# Side-chain edits at a nanobody interface with a rhodanese-like protein

A surface that sets charged residues beside exposed nonpolar ones poses a chemical problem: a binder must cover the greasy parts without leaving the polar groups short of partners. The site considered here, on a rhodanese-like protein from Cyanobacterium, is such a surface. The binder is a 112-residue nanobody (VHH).

Target sequence: MNFNSINVQELAQILAEENQAIQLIDVREEMEAQIASIPQFKLLPLSKYEQWANKIKEEFNPELETIVICHHGIRSANMCQWLVAQGFKNVKNVVGGIDAYSIYVDNTINRY

Starting nanobody: EVQLVESGGGLVQAGGSLRLSCVASGITIDDSVMAWYRQPPGNERDWVATIVGSLTQYADSVKGRFTVSRDNAKNTLYLQMNSLEPEDTATYYCWDADTMIWGQGTLVTVSS

Folding the sequences together gives this model.
């Protein structure tokens, strides 16, 4: 089983529901998060993969819906594939990333 | 096949300079998130510098001495290392976020 994709309008609807059972992961680097961030997402920088990867199922529940974002949707797609390999059952990639979210949903978020 | 190949390491006296190169093949590094890491002998791999588009960030221990850059036409990431200290002795690795691939590393030895 592979992961699914959502667009930024679907992400906005999910964020508005404030469902705390949905796990939200941002795989961008810390400097990127300093420029622009969506507060509900937990930052797991890919550069620090070796520090967090073996604890992924301690921090997150593989049975819960998990949504992954990055800047443009490429890094997060790779993370989604990895999460499926770890046994995560419902994984979604945000197409266009936070950049598309800034353009189409919330223009107060800085672009870079 | 995607590969990152570092070069430019060697033996240098304290106060000297080296320029490391990381040549990418099988991918285009244009606009990707790339980083340099180093692993001192007997220690864990440490973050050195990250480049995201035109933005750069450095570890405190190398700020003002090291500069990361890239040449998209040559598909190459660079690390200019100035004012080298014995504590900079390490194997230096480049990393690409989109592919999550590491280079094989290039050894830098700084002698007093």
């Amino acid at each position: 089983m592979n992961f699914n994709s959502i667009n930024v309008q679907e992400l906005a609807q999910i964020l508005a529901e404030e469902n705390q059972a949905i796990q939200l992961i941002d795989v961008r680097e810390e400097m990127e998060a300093q420029i622009a961030s969506i507060p509900q997402f937990k930052l797991l920088p890919l550069s620090k993969y070796e520090q967090w990867a073996n604890k992924i199922k301690e921090e997150f529940n593989p049975e819960l819906e998990t949504i992954v974002i990055c800047h443009h949707g490429i890094r997060s797609a790779n993370m989604c594939q990895w999460l499926v390999a770890q046994g995560f059952k419902n994984v979604k990639n945000v197409v266009g990333g936070i950049d598309a979210y800034s353009i189409y949903v919330d223009n107060t978020i800085n672009r870079y | 096949e995607v590969q990152l190949v570092e070069s430019g390491g060697g033996l240098v006296q304290a106060g000297g300079s080296l320029r490391l190169s990381c040549v990418a093949s099988g991918i285009t590094i244009d606009d990707s998130v790339m980083a340099w890491y180093r692993q001192p002998p007997g220690n864990e791999r440490d973050w050195v510098a990250t480049i995201v588009g035109s933005l750069t960030q450095y570890a405190d221990s190398v700020k003002g001495r090291f500069t990361v850059s890239r040449d998209n036409a040559k598909n190459t990431l660079y690390l200019q290392m100035n004012s080298l200290e014995p504590e900079d002795t390490a194997t230096y690795y480049c990393w690409d976020a989109d592919t999550m691939i590491w280079g094989q590393g290039t050894l830098v030895t700084v002698s007093s």

Residues are numbered sequentially along each chain, not by an antibody scheme. All structures and binding outcomes are predictions from a computer model, and none has been measured.

The target presents an acidic stretch (E29, E30, E32) interspersed with nonpolar M31 and I35, a segment running from L46 to Q51, and a helical face bearing R75, N78, M79 and W82. At the start, the nanobody's CDR2 lies mainly over target M31, its framework residue Y37 hydrogen-bonds to target S47, and its CDR3 touches target L46, S47, Y49 and R75. Each step makes one edit to the working design, the best found so far, and is compared with it.

## CDR2 and CDR3 across the site

Step 1 makes T56V in CDR2, and predicted binding is essentially unchanged. Binder T56 only grazes target M31, so exchanging its hydroxyl for a methyl may have little to act on. The variant's placement on the target is uncertain, however, and its contacts cannot be read. The starting nanobody remains the working design.

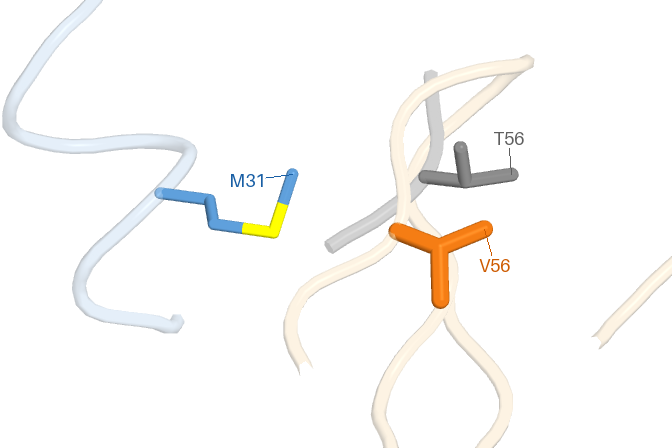
T56V beside target M31, with the old side chain in gray, the new one in orange and target residues in blue. The close-ups each come from a single predicted structure, whose polar contacts are dashed; the description keeps to bonds found in a majority of the models.

Step 2, M100F in CDR3, gives a large predicted gain. The methionine rests against target L46 and Y49, and the phenylalanine keeps both while also reaching N78, M79 and W82. A flat, rigid ring plausibly fills this largely nonpolar pocket better than a thin, flexible chain. Elsewhere, binder V33 and A35 pick up target E29 and S47, respectively, and binder Y37 adds a hydrogen bond to the backbone of target Y49, while CDR2 gives up contacts with target I35 and Y112. F100 enters the working design.

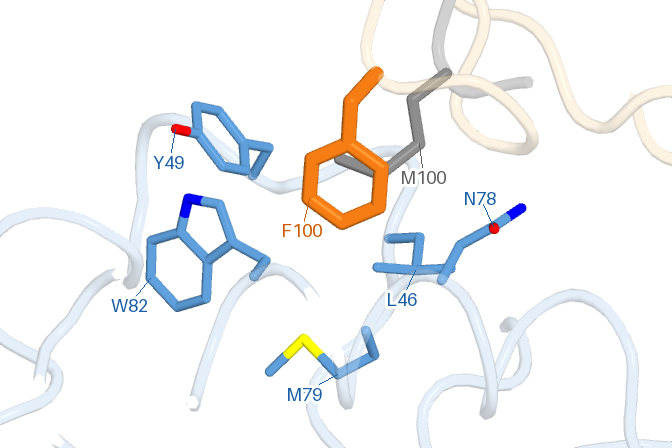
M100F with target L46, Y49, N78, M79 and W82.

With Q57S in CDR2, step 3 is predicted to bind much worse. Binder Q57 lies against target M31 and hydrogen-bonds to E30 and K48, a role suited to an amide that can both donate and accept. Serine keeps the M31 contact but forms neither bond, presumably because it is too short. Added packing from binder Y37 and T50 does not compensate, and Q57 stays.

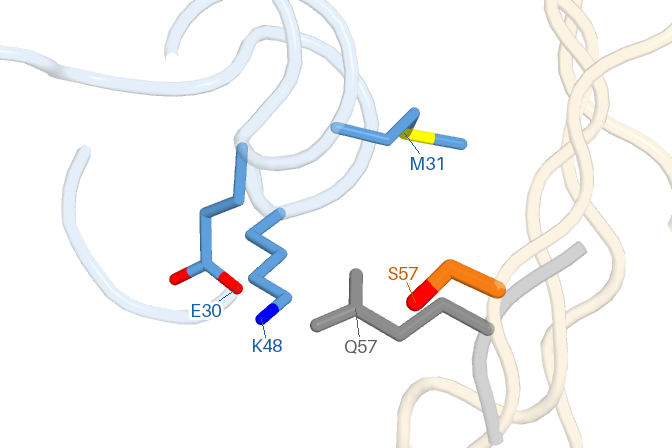
Q57S with target E30, M31 and K48.

## The CDR3 loop and position 55 of CDR2

Step 4 introduces D98S in CDR3, which scores below the working design. Binder D98 sits against target R75 and hydrogen-bonds to N78 through its backbone. Serine preserves the backbone bond but loses R75. A carboxylate next to an arginine is electrostatically favorable, and its removal may explain the result. The edit is dropped.

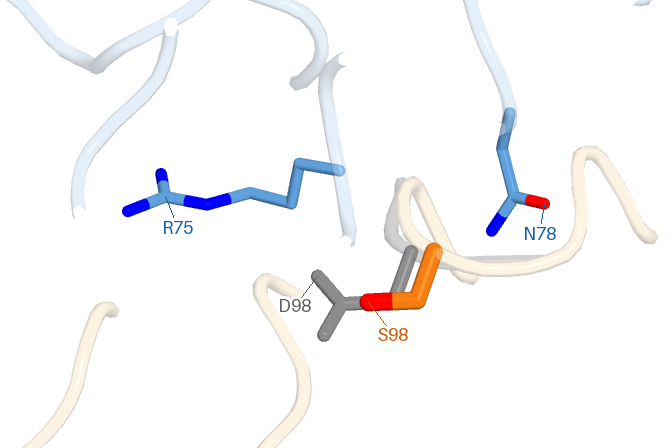
D98S with target R75 and N78.

The calculation strongly disfavors step 5, W95D in CDR3. Binder W95 lies over target S47 and Y49 and hydrogen-bonds to the backbone of L46. The variant has no reliable modelled position, so the explanation rests on what is removed: aspartate offers neither the broad indole surface nor its NH donor, and it would put a charge where the ring had been. W95 is retained.

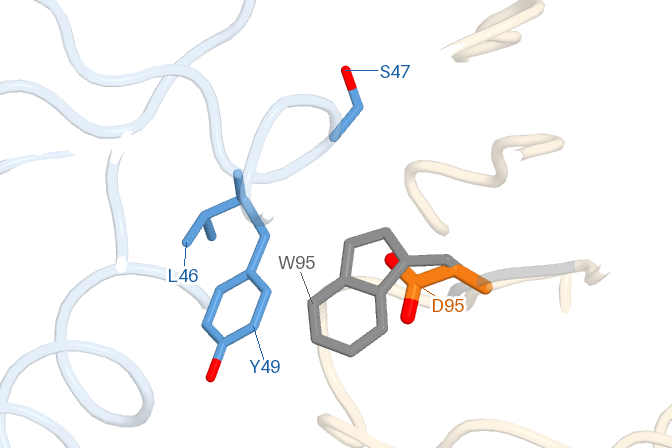
W95D, laid onto the earlier design's pose, with target L46, S47 and Y49.

Step 6 tests D98Q, and predicted binding is much weaker. Like serine, glutamine keeps the backbone bond to target N78 and loses the contact with R75. Across the interface, binder Q57 also loses its hydrogen bond to target K48, which may contribute to the larger penalty. A neutral amide appears to be no substitute for the acid, and D98 remains.

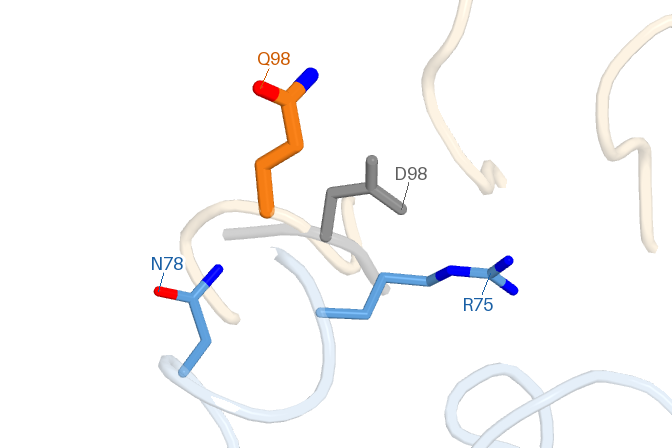
D98Q with target R75 and N78.

In step 7, L55I in CDR2 produces a predicted loss. Both isomers touch target M31, so the local contacts do not explain the difference. The bond from binder Q57 to target K48 disappears again, and branching nearer the backbone may shift the loop enough to disturb it. Leucine is kept.

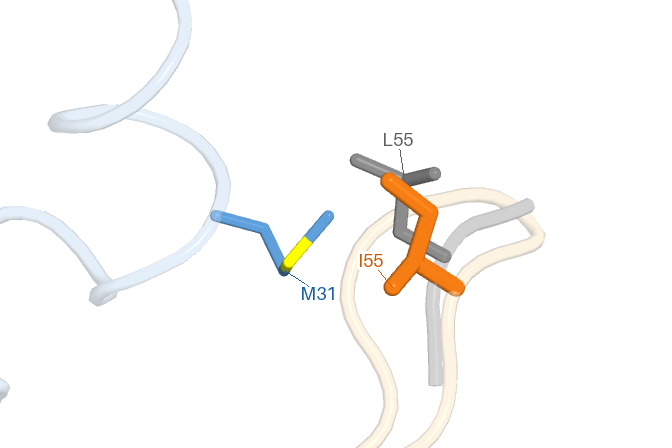
L55I beside target M31.

Step 8, F100W in CDR3, is disfavored by the calculation. Tryptophan meets the same target residues as phenylalanine: L46, Y49, N78, M79 and W82. Around it, binder Y37, W95 and A97 gain packing, but binder A35 leaves target S47, and the hydrogen bonds from binder W95 to the target L46 backbone and from binder Q57 to target K48 are lost. The larger ring seems to fit only by displacing its neighbors, and F100 stays.

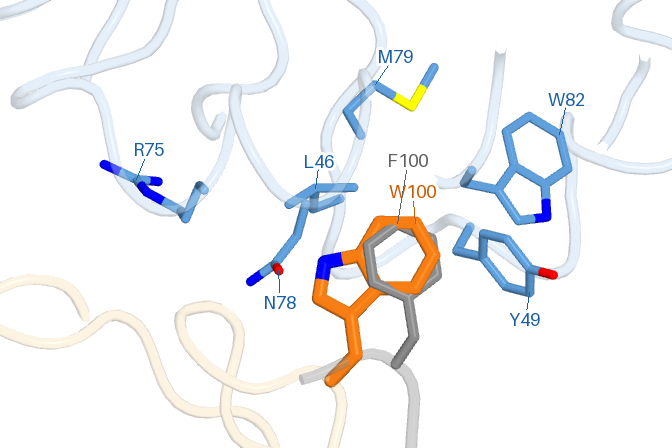
F100W with target L46, Y49, R75, N78, M79 and W82.

For step 9, A97L in CDR3, the predicted loss is large. The methyl group of binder A97 tucks against target L46, whereas leucine loses that contact and merely brushes R75. Binder V33 and V52 both come away from target E29, and binder A35 from target S47. This pattern suggests a space too tight for leucine, whose bulk changes how the nanobody sits. The edit is not carried forward.

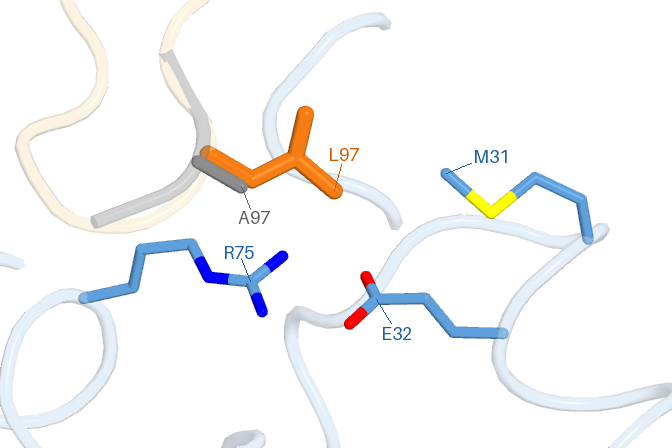
A97L, with the old binder laid onto the new pose, near target M31, E32 and R75.

Step 10 makes L55Y in CDR2 and scores far below the working design. Binder L55 contacts target M31, but the tyrosine variant cannot be placed with confidence, so its contacts are unknown. A bulky, rigid ring may be hard to accommodate against this helix. The working design is unchanged.

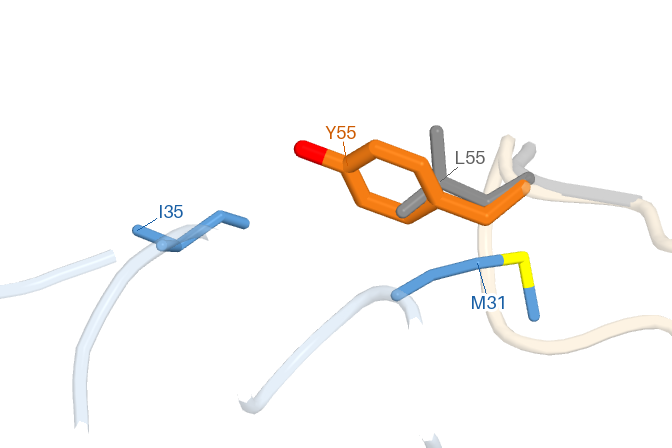
L55Y, laid onto the earlier design's pose, with target M31 and I35.

Predicted binding is weaker in step 11, D98R in CDR3. Arginine retains the backbone bond to target N78 and lies against I74 instead of R75, as might be expected of two like charges avoiding each other. Serine, glutamine and arginine all give up R75 and all score below aspartate, which supports a role for the negative charge. Because the reversed charge costs less than glutamine does, charge is unlikely to be the whole explanation. D98 is kept.

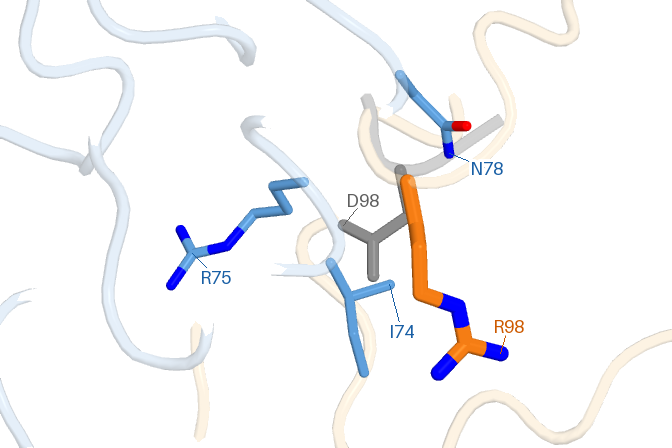
D98R with target I74, R75 and N78.

Step 12, F100L in CDR3, is predicted to bind far worse. Binder F100 spans the pocket from target L46 and Y49 to M79 and W82, while the leucine variant yields no dependable arrangement of the complex. Given the result with methionine, nonpolar character alone seems insufficient here, and the reach and flat shape of the phenyl ring probably matter. Phenylalanine remains.

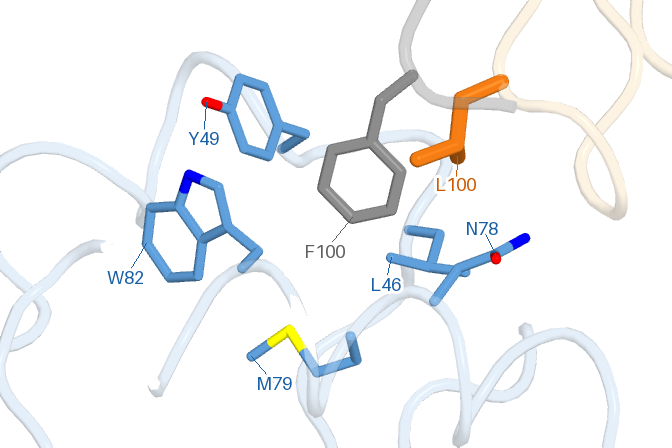
F100L with target L46, Y49, N78, M79 and W82.

Step 13 introduces L55M in CDR2, and predicted binding is stronger. Leucine touches only target M31, whereas methionine extends to I35 as well, restoring a contact lost in step 2. An unbranched, flexible chain can plausibly follow this nonpolar patch in a way that leucine, isoleucine and tyrosine cannot. M55 joins F100 in the working design.

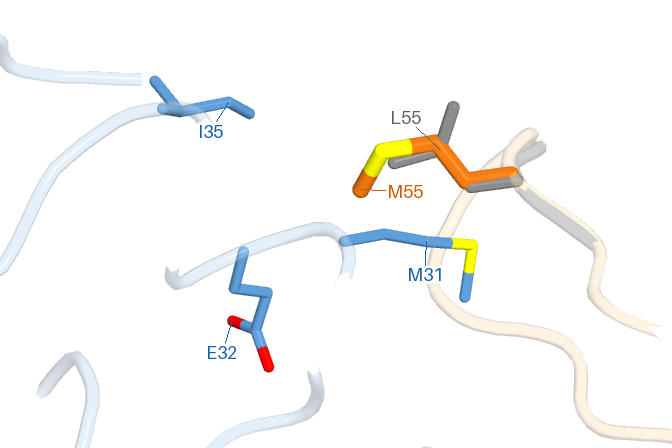
L55M with target M31, E32 and I35.

Step 14 applies F100W to the design carrying M55, and the result is a predicted loss. The indole again touches the same target residues as the phenyl ring, and binder W95 and A97 gain packing. As in step 8, binder W95 loses its hydrogen bond to the target L46 backbone, and this time binder Y37 loses its bonds to the backbone of target Y49 and E50. In both backgrounds, extra bulk appears to cost nearby hydrogen bonds. F100 is retained.

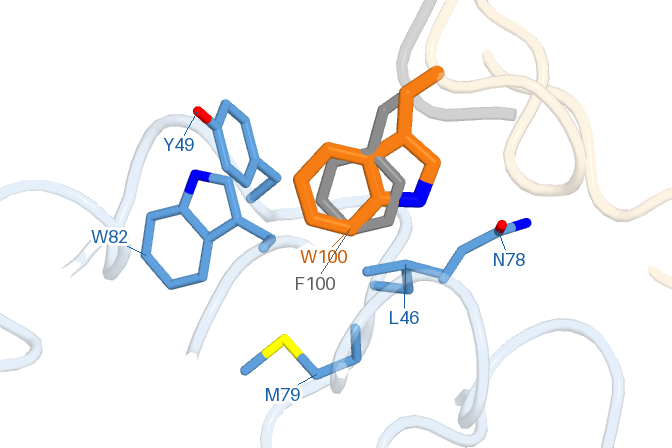
F100W in the M55 background, with target L46, Y49, N78, M79 and W82.

## CDR1 and CDR2 at the acidic stretch

Step 15, V33Y in CDR1, is heavily disfavored by the calculation. The compact binder V33 sits against target E29 and R75. The modelled position of the tyrosine variant is too uncertain to interpret, though crowding between these long, charged side chains is a reasonable guess. Valine stays.

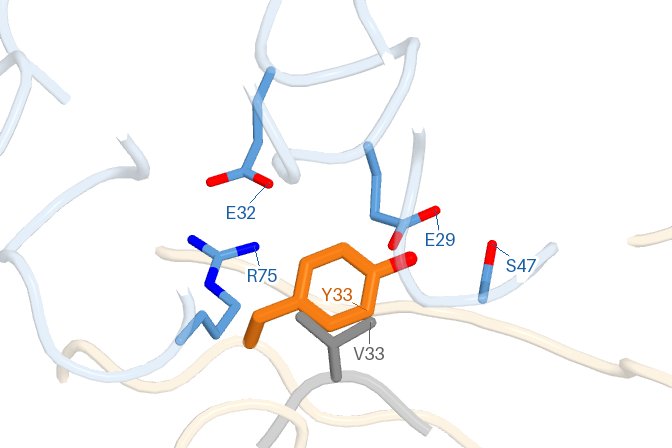
V33Y with target E29, E32, S47 and R75.

In step 16, V52G in CDR2 makes predicted binding much weaker. Binder V52 rests on target E29 and E32, while glycine makes no persistent contact, and binder Q57 also slips off target M31. Removing the side chain probably leaves a gap and may loosen the loop. The edit is discarded.

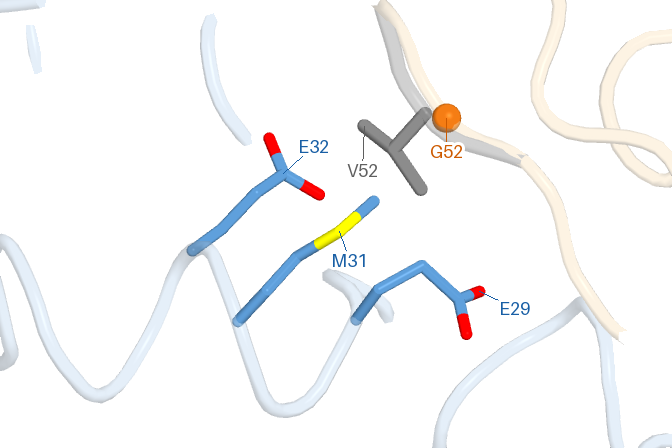
V52G with target E29, M31 and E32.

Step 17, V52N, scores about level with the working design. Asparagine replaces the valine's packing with a hydrogen bond to target E32, but binder M55 loses target I35 and binder Q57 loses target M31. The polar gain and the packing losses seem to cancel. Together with the glycine result, this suggests that the position needs a side chain, though not necessarily a nonpolar one. V52 is kept.

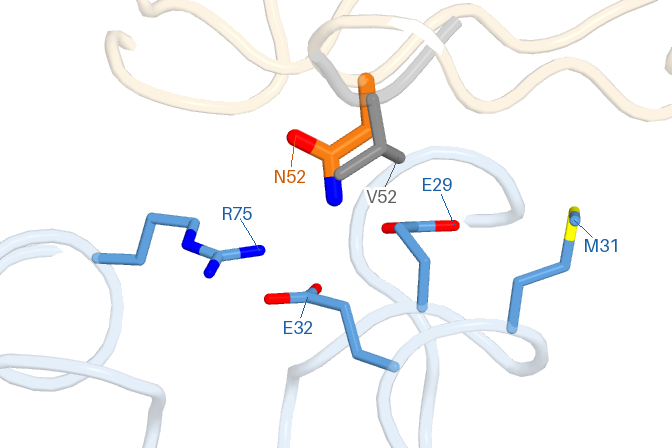
V52N with target E29, M31, E32 and R75.

## CDR3 beside target N78

Step 18 makes T99N in CDR3, which is favored by the calculation. Binder T99 has no lasting contact with the target, and asparagine only just reaches target N78, so the contacts do little to explain the gain. Asparagine tolerates turn conformations that threonine adopts less readily, and it may help to position binder D98 and F100 on either side, but this is conjecture. N99 enters the working design.

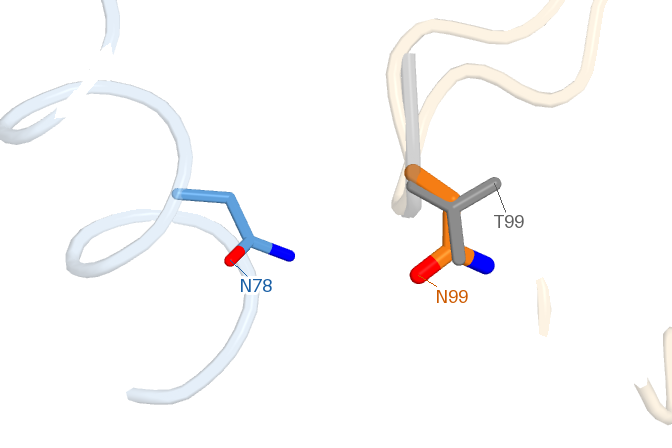
T99N beside target N78.

## The complex and what the site favors

The best design carries L55M, T99N and M100F. It is predicted to bind far better than the starting nanobody, and its interface is modelled with confidence.

Final nanobody: EVQLVESGGGLVQAGGSLRLSCVASGITIDDSVMAWYRQPPGNERDWVATIVGSMTQYADSVKGRFTVSRDNAKNTLYLQMNSLEPEDTATYYCWDADNFIWGQGTLVTVSS

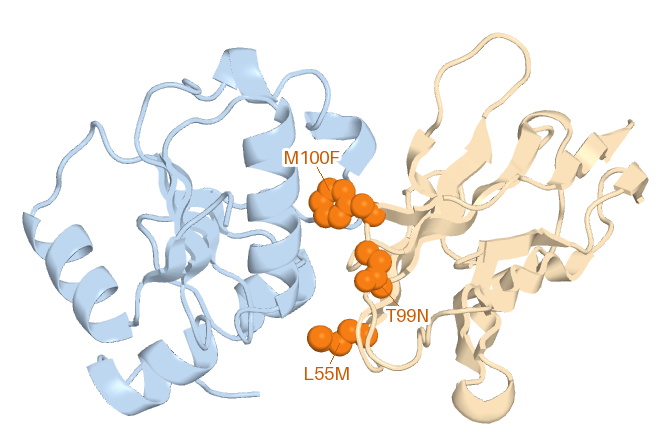
The whole final complex, with the target in pale blue, the binder in pale orange and the side chains that differ from the start as orange spheres.

In CDR3, the predictions favor phenylalanine at binder position 100, filling the pocket lined by target L46, Y49, N78, M79 and W82. They also favor tryptophan at 95 for packing and a bond to the target L46 backbone, a small residue at 97, aspartate at 98 beside target R75, and asparagine over threonine at 99.

In the other loops, they favor glutamine at binder position 57 to bridge target E30 and K48, flexible methionine at 55 across target M31 and I35, valine or asparagine at 52, and compact valine at 33. Binder Y37, which is never edited, contributes hydrogen bonds to the target backbone at S47, Y49 and E50.

The edits to avoid, by these predictions, are those that add bulk at binder positions 33 and 97, put a ring or near-backbone branching at 55, shorten the side chains at 52, 57 and 95, remove the acid at 98, or replace the phenyl ring at 100 with an aliphatic chain or a larger indole.